Designing a minibinder for a blue light sensor

The target is the FAD-dependent sensor of blue light from Flavobacteriaceae.

Target sequence: MKPLHTICYISNAKPELSNREIEEVFEVTSHNNNEFDVSGILLYNMGHFFQVIEGEEEHIIDLYENKIKVDPRHEEIFEVYNKATTKPVFLEYDSKFNIVKTEEDLQKIKDYLYNVKTSTSDKLTRLLRPFVLFKDVK

Starting binder: MTKEELIKEILYKLFDEEGNSYFYSYYENSEGNPESFFKFKRKIEKVIEQMSEEELKKILKKL

The predicted pose of the binder on its target:
């Protein structure tokens, strides 16, 4: 059985990114992650990206270290969680990578995490609270 | 509650409840940049400081 891995981070989006450029980040990220069986979420709010990636360990670590960390569209990455896992959080949610844009999307993720009831899901739920509460803040 | 007290309670429930367990655990366990998280927390503080007392009460009820 291949080892699984979860990484969660928060980063500062570059302030010069337009709404169009943010949509391009969403589209490319969603396409690539779904093509390579990466589960999780990406959202943007308050000038910050919040992302969880989950899947095969070697691929997840390569994606984080060699693609995400070096992407010039964000900076000051704060790594919230980076651990091997036997109990992935999002693989059973949708099996796909999800872009979270609406309050409804956020609420569905929050409700899902509440029902998973692990220490990891509790941490993610708490970190998501500002994004849920302040959805329309720029 | 005063507006200032509402703000303090909201920040406590978002970031500090259970002591510093979420921040401290991630800060100690990761190579992450803690400045980015503190900058994010400060941005939330600024947003909350500009809200009306009524909006703050609604947010607190959701926490």
């Amino acid at each position: 059985m291949k080892p699984l891995h979860t990484i969660c981070y928060i980063s500062n989006a570059k302030p010069e990114l337009s709404n169009r450029e943010i949509e391009e980040v969403f589209e490319v990220t969603s396409h690539n992650n779904n093509e390579f069986d990466v589960s999780g979420i990406l959202l943007y709010n308050m000038g910050h990206f919040f992302q969880v990636i989950e899947g095969e360990e070697e691929h997840i670590i390569d994606l984080y270290e060699n693609k995400i960390k070096v992407d010039p569209r964000h900076e000051e990455i704060f790594e919230v969680y980076n651990k091997a896992t036997t109990k992935p959080v999002f693989l059973e949610y949708d099996s796909k990578f999800n872009i979270v844009k609406t309050e409804e999307d956020l609420q569905k993720i929050k409700d899902y995490l509440y029902n998973v009831k692990t220490s990891t899901s509790d941490k993610l739920t708490r970190l998501l609270r500002p994004f849920v509460l302040f959805k329309d803040v720029k | 509650m005063t507006k200032e007290e509402l703000i303090k309670e909201i920040l406590y429930k978002l970031f500090d409840e259970e002591g510093n367990s979420y921040f401290y655990s991630y800060y100690e366990n990761s190579e992450g940049n803690p400045e980015s998280f503190f900058k994010f927390k400060r941005k939330i503080e600024k947003v909350i400081e500009q809200m009306s007392e009524e909006e703050l009460k609604k947010i607190l009820k959701k926490l």

All structures and binding effects here are computed predictions, and none has been measured.

First up is S36→D + I48→K, predicted to reduce binding sharply compared with the starting binder, our initial reference. Binder S36 rests against target E76 and hydrogen-bonds to its backbone, while binder I48 has no lasting contact. The variant cannot be placed reliably. Repulsion between aspartate and E76 is plausible, but either change could be responsible.

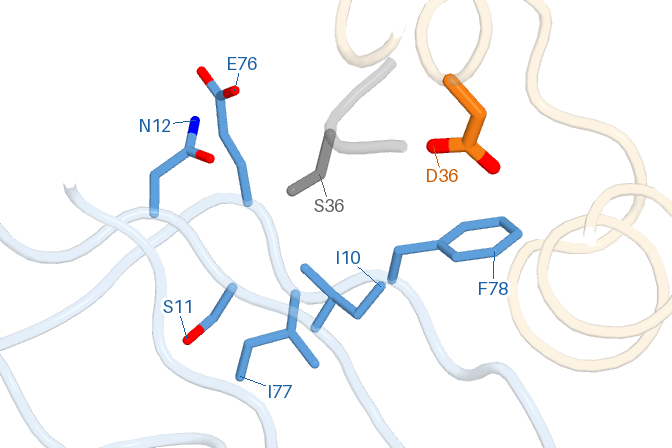
S36→D overlaid on the earlier pose near target E76 and F78, with the old side chain gray, the new one orange and target residues blue. In every panel, a dashed line is a polar contact in that particular model; some don't hold up in repeat predictions, and the text doesn't count them.

For K39→N + F40→E, the predicted verdict is strongly unfavorable. Binder K39 forms a salt bridge with target E76, and F40 nestles among target M46, H48, P130 and F131. No convincing complex emerges, perhaps because the pair both removes that bridge and pushes a charge into a largely nonpolar patch.

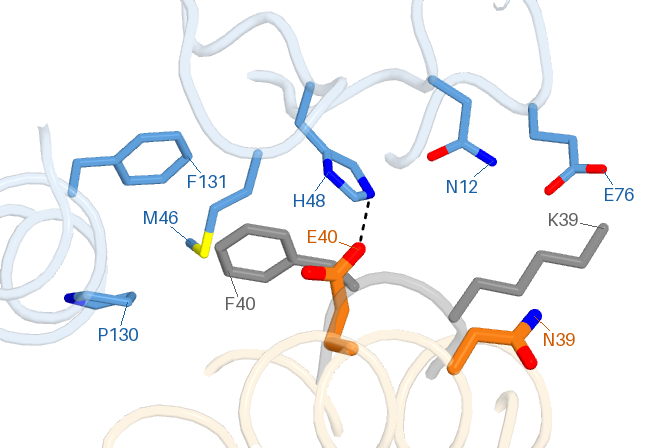
K39→N + F40→E with target M46, H48, E76, P130 and F131.

The next change is G32→Q, modelled as stabilizing for binding. The loop glycine only grazes target I77 and F78, whereas glutamine lies against target F78 and E79 and hydrogen-bonds to the E79 backbone. Its reach and polar tip seem to suit this strand. This becomes the reference.

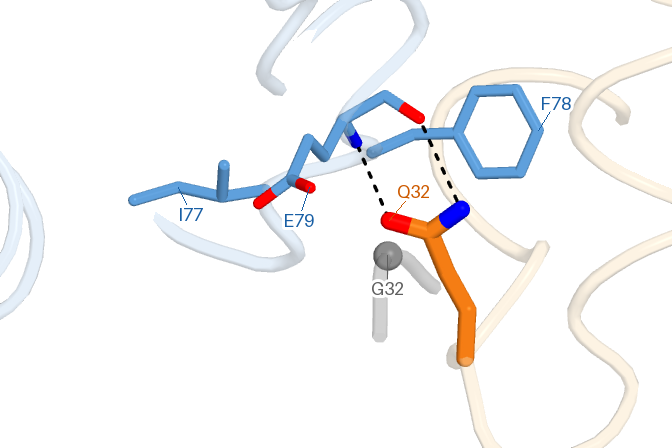
G32→Q beside target I77, F78 and E79.

Relative to the reference, L14→R is expected to bind far worse. The leucine sits against target R129, P130 and F134, and with arginine the binder finds no settled position. Replacing a hydrophobic contact with a positive charge beside R129 is a likely cause.

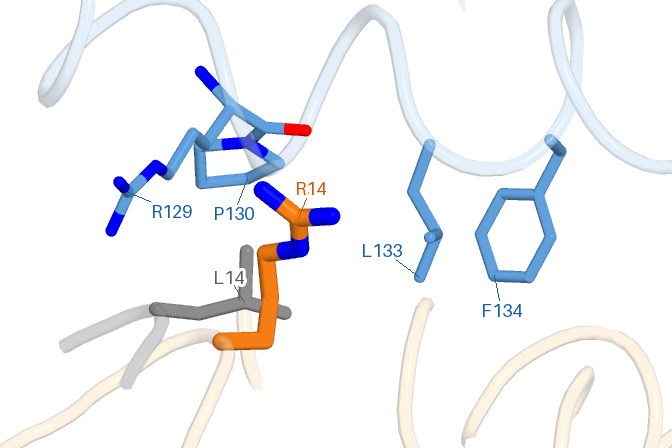
L14→R with target R129, P130, L133 and F134.

Built from the reference, S36→Q + L63→W is the weaker binder in the prediction. Position 36 keeps target E76, trades target S11 for F78 and loses a backbone hydrogen bond to target H48. The tryptophan touches target R129 and L133 just as leucine does. That hints at a poor fit for glutamine, though contacts shift elsewhere too.

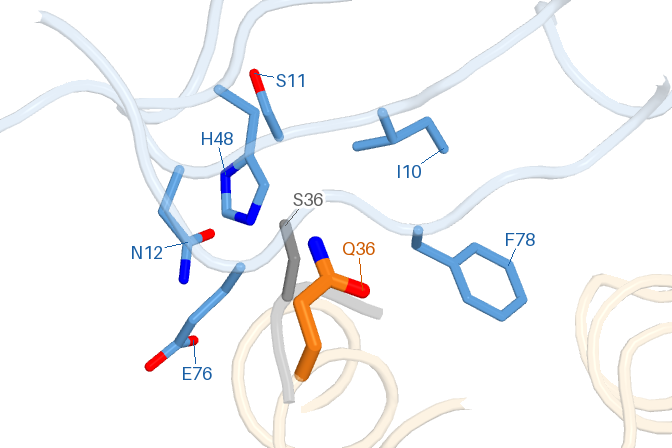
S36→Q among target S11, H48, E76 and F78.

With K39→Y + I59→L, the predicted call is much reduced binding. Tyrosine cannot keep the salt bridge to target E76, and leucine reshapes a side chain that meets target L133 and F134. Without a dependable complex, the contacts cannot say which matters.

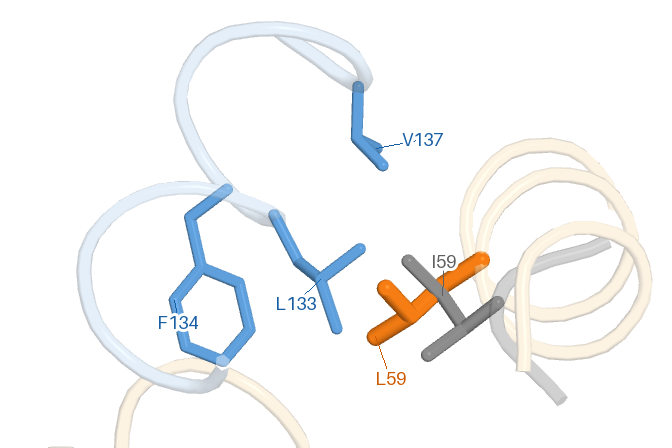
I59→L near target L133, F134 and V137.

Looking at Q32→V + V47→F, the computed verdict is unfavorable. Valine lacks the amide that can reach the target E79 backbone, and phenylalanine adds bulk where binder V47 meets target V137. Either could hurt, and the binder's placement becomes uncertain.

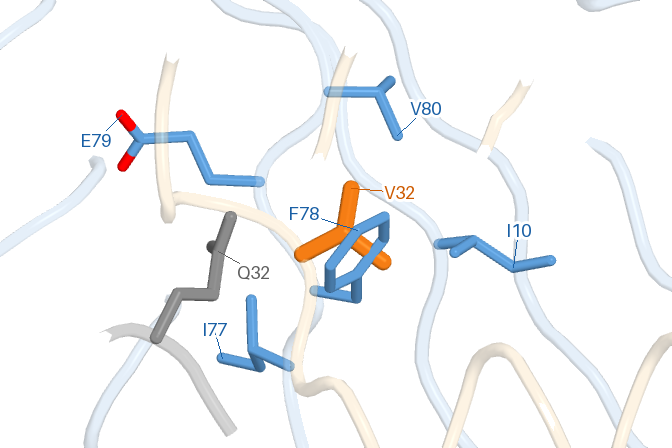
Q32→V overlaid on the earlier pose near target F78 and E79.

Next comes E18→A + S21→D, predicted to stabilize binding. Binder E18 has no steady partner in the reference, while alanine settles against target P130. At 21, serine touches only target L127; aspartate keeps that contact and forms salt bridges with target K123 and R126. An acid appears well suited to this basic helix, though alanine may contribute too. Both changes carry forward.

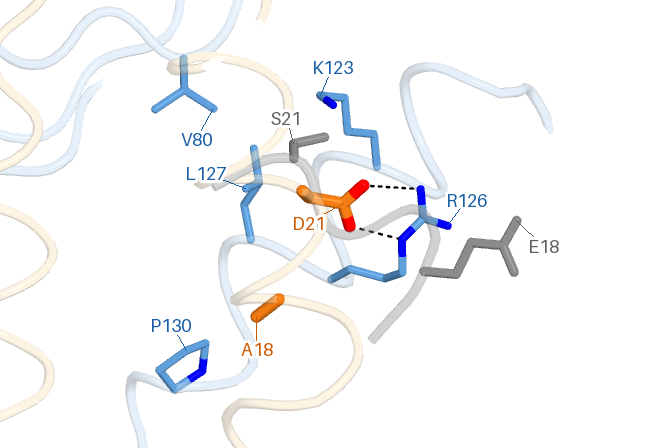
E18→A + S21→D with target K123, R126, L127 and P130.

Against this reference, L14→Q + E35→D + F37→K + K43→S is predicted to bind far worse. In the reference, L14 meets target R129 and V132, E35 meets target E76, F37 meets target F78, and K43 hydrogen-bonds to target M46 and H48. The variant has no reliable binding mode. Losing two hydrophobic side chains is a reasonable suspicion, but no change is isolated.

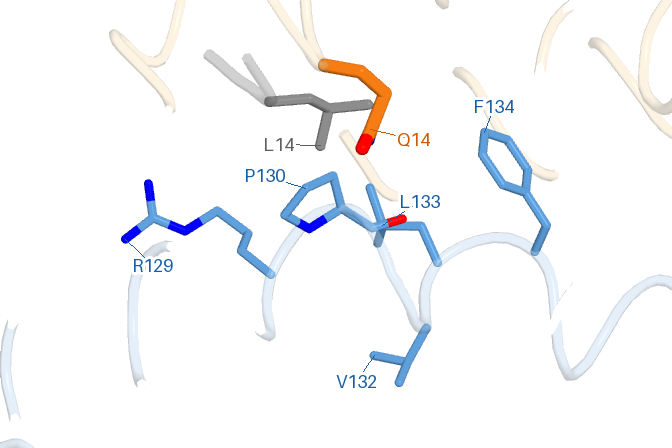
L14→Q near target R129, P130 and V132.

The N33→S + S36→P + K39→D + I44→T variant is modelled as a stronger binder than the reference. Proline gives up serine's hydrogen bonds to the target I10 and E76 backbones but fits broadly against target I10, S11, N12, E76, I77 and F78. Proline is also generally comfortable near the start of a helix, as here. Binder D39 swaps the bridge to target E76 for hydrogen bonds to target N12 and H48, so that bridge is dispensable in this setting. Position 33 stays peripheral, and threonine loosens contact with target M46 and L133. All four enter the reference together.

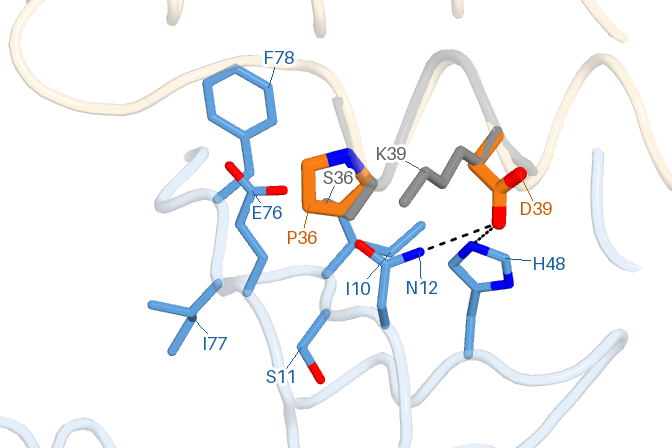
S36→P + K39→D with target I10, N12, H48, E76 and F78.

For Y22→H, the prediction is reduced binding. Tyrosine spans target I10, F78, V80 and L127 and hydrogen-bonds to the L127 backbone. Histidine touches only target K123, suggesting that a smaller, more polar ring cannot fill this hydrophobic site.

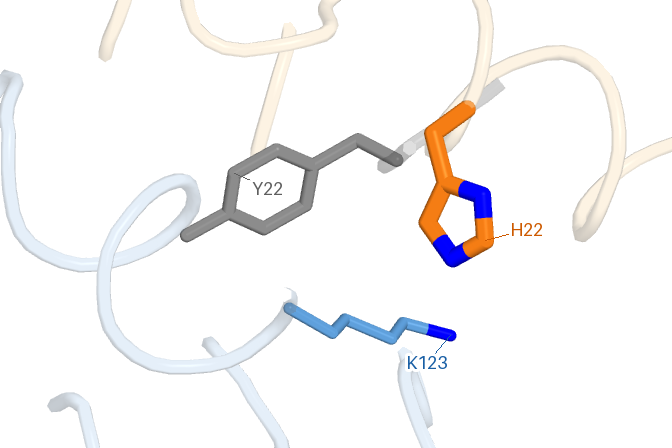
Y22→H near target K123, with the old binder overlaid on the new pose.

Turning to S25→A + I59→K, the computed verdict is favorable. Alanine loses serine's hydrogen bond to the target V80 backbone but contacts both F78 and V80 there. Binder I59 by now only brushes target L133, whereas lysine forms a salt bridge with target E103 and a hydrogen bond to the target V132 backbone. Either gain could explain the result, and both changes are kept.

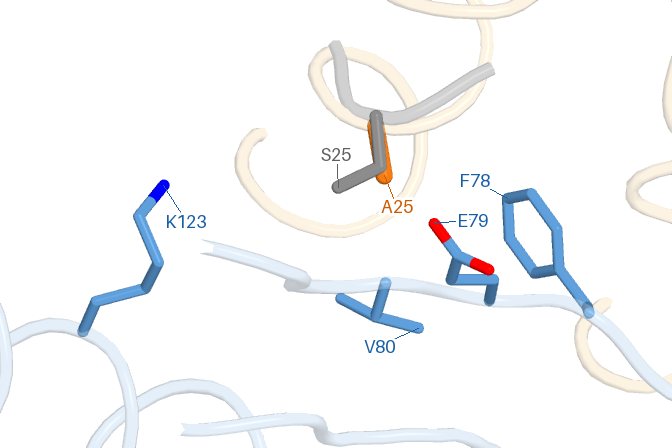
S25→A beside target F78, E79 and V80.

The combination L14→Y + E17→D + E28→D + K62→R is modelled as strongly destabilizing for binding. Position 14 keeps target V132 but loses target P130, and the shorter acid at 28 no longer reaches target K83. Positions 17 and 62 retain their salt bridges to target R129 and E103, respectively, so suspicion falls on 14 and 28.

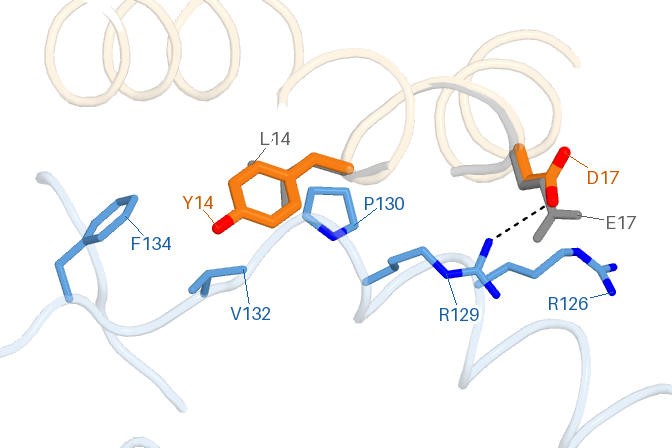
L14→Y + E17→D with target R126, R129, P130 and V132.

Compared with the reference, F15→R + Y24→I is expected to bind much worse. Binder F15 leans on target P130, and Y24 just skims target K123; neither replacement holds a contact. Binder L14 also comes off P130. Aromatic rings pair well with proline, so uncovering it may be the main cost.

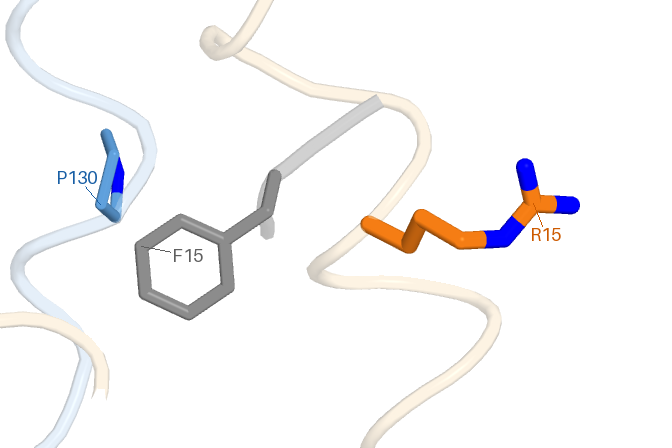
F15→R beside target P130.

Made from the same reference, E17→M + Y22→K is predicted to be by far the weaker binder. Methionine forfeits the salt bridge to target R129, and lysine keeps none of tyrosine's contacts with target F78, V80 and L127. Binder D21 also loses its bridge to target K123. Both charge pairing and hydrophobic burial seem to suffer.

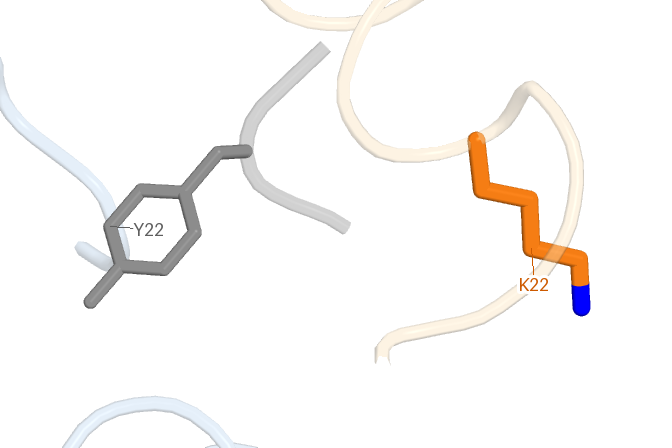
Y22→K with the old binder overlaid on the new pose and no target residue near enough to draw.

On S33→Q + F40→D, the predicted call is a large loss of binding. Position 33 has little contact to lose, but binder F40 is surrounded by target I10, N45, M46, H48, P130 and F131. Aspartate keeps only M46 and H48, and the binder shifts. As with the earlier glutamate, an acid is probably a poor substitute for this ring.

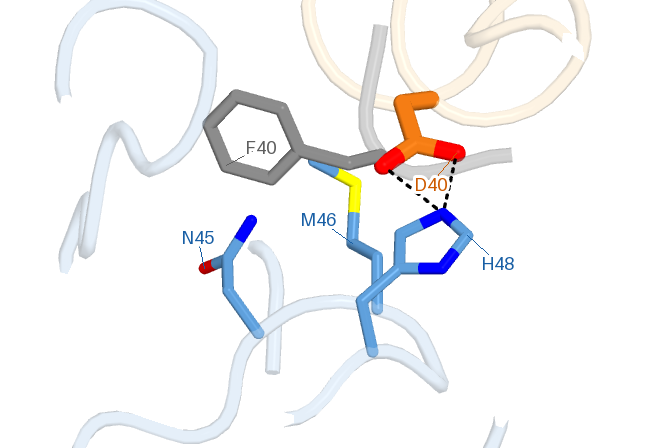
F40→D near target N45, M46 and H48, with the old binder overlaid on the new pose.

Looking at E35→L + P36→D, the modelled verdict is strongly unfavorable. Position 35 goes from grazing target E76 to contacting target I10 and F78, but aspartate holds none of proline's broad contact with the target strands. The leucine apparently cannot make up for that.

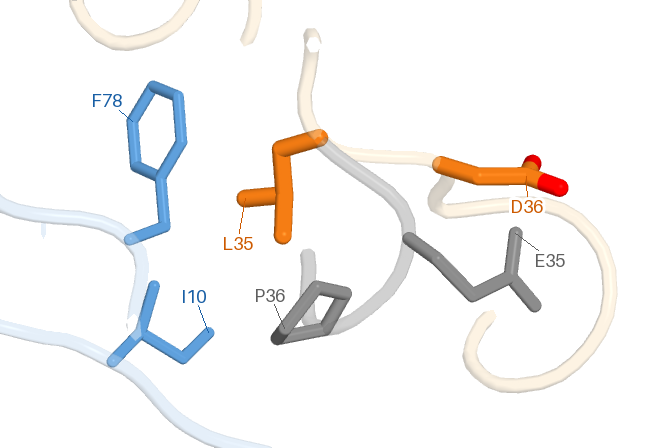
E35→L + P36→D near target I10 and F78, with the old binder overlaid on the new pose.

The best design overall is the reference reached with S25→A + I59→K, predicted to bind far better than the start and with a confidently modelled interface. It carries E18→A + S21→D + S25→A + G32→Q + N33→S + S36→P + K39→D + I44→T + I59→K.

Final binder: MTKEELIKEILYKLFDEAGNDYFYAYYENSEQSPEPFFDFKRKTEKVIEQMSEEELKKKLKKL

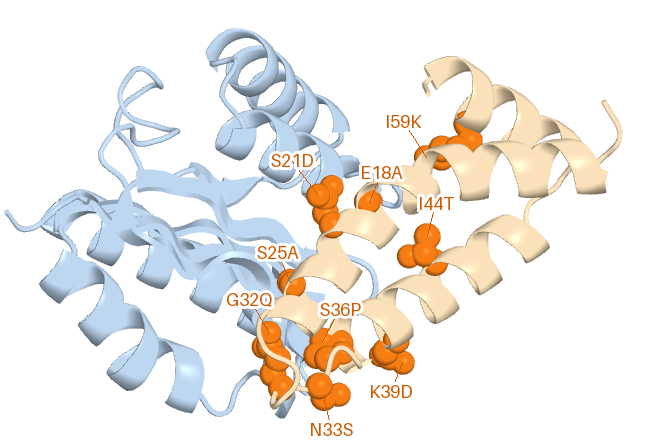
The whole final complex, with the target pale blue, the binder pale orange and side chains that differ from the start as orange spheres.

The predictions favor a binder with a nonpolar center: F40 among target M46, H48, P130 and F131, Y22 across target F78, V80 and L127, and L14 and F15 over target P130. Compact residues suit the close approaches, with alanine at binder 18 and 25 and proline at 36.

Around that center, they favor matched polar partners: binder Q32 for the target E79 backbone, D39 for target N12 and H48, acids at 17, 21 and 28 for target R129, K123, R126 and K83, and lysines at 59 and 62 for target E103. They argue against charges at binder 14, 15, 22, 36 and 40, and against histidine at 22. Only positions 14, 22 and 32 are tested alone, so the other preferences are inferred from combined changes and modelled contacts.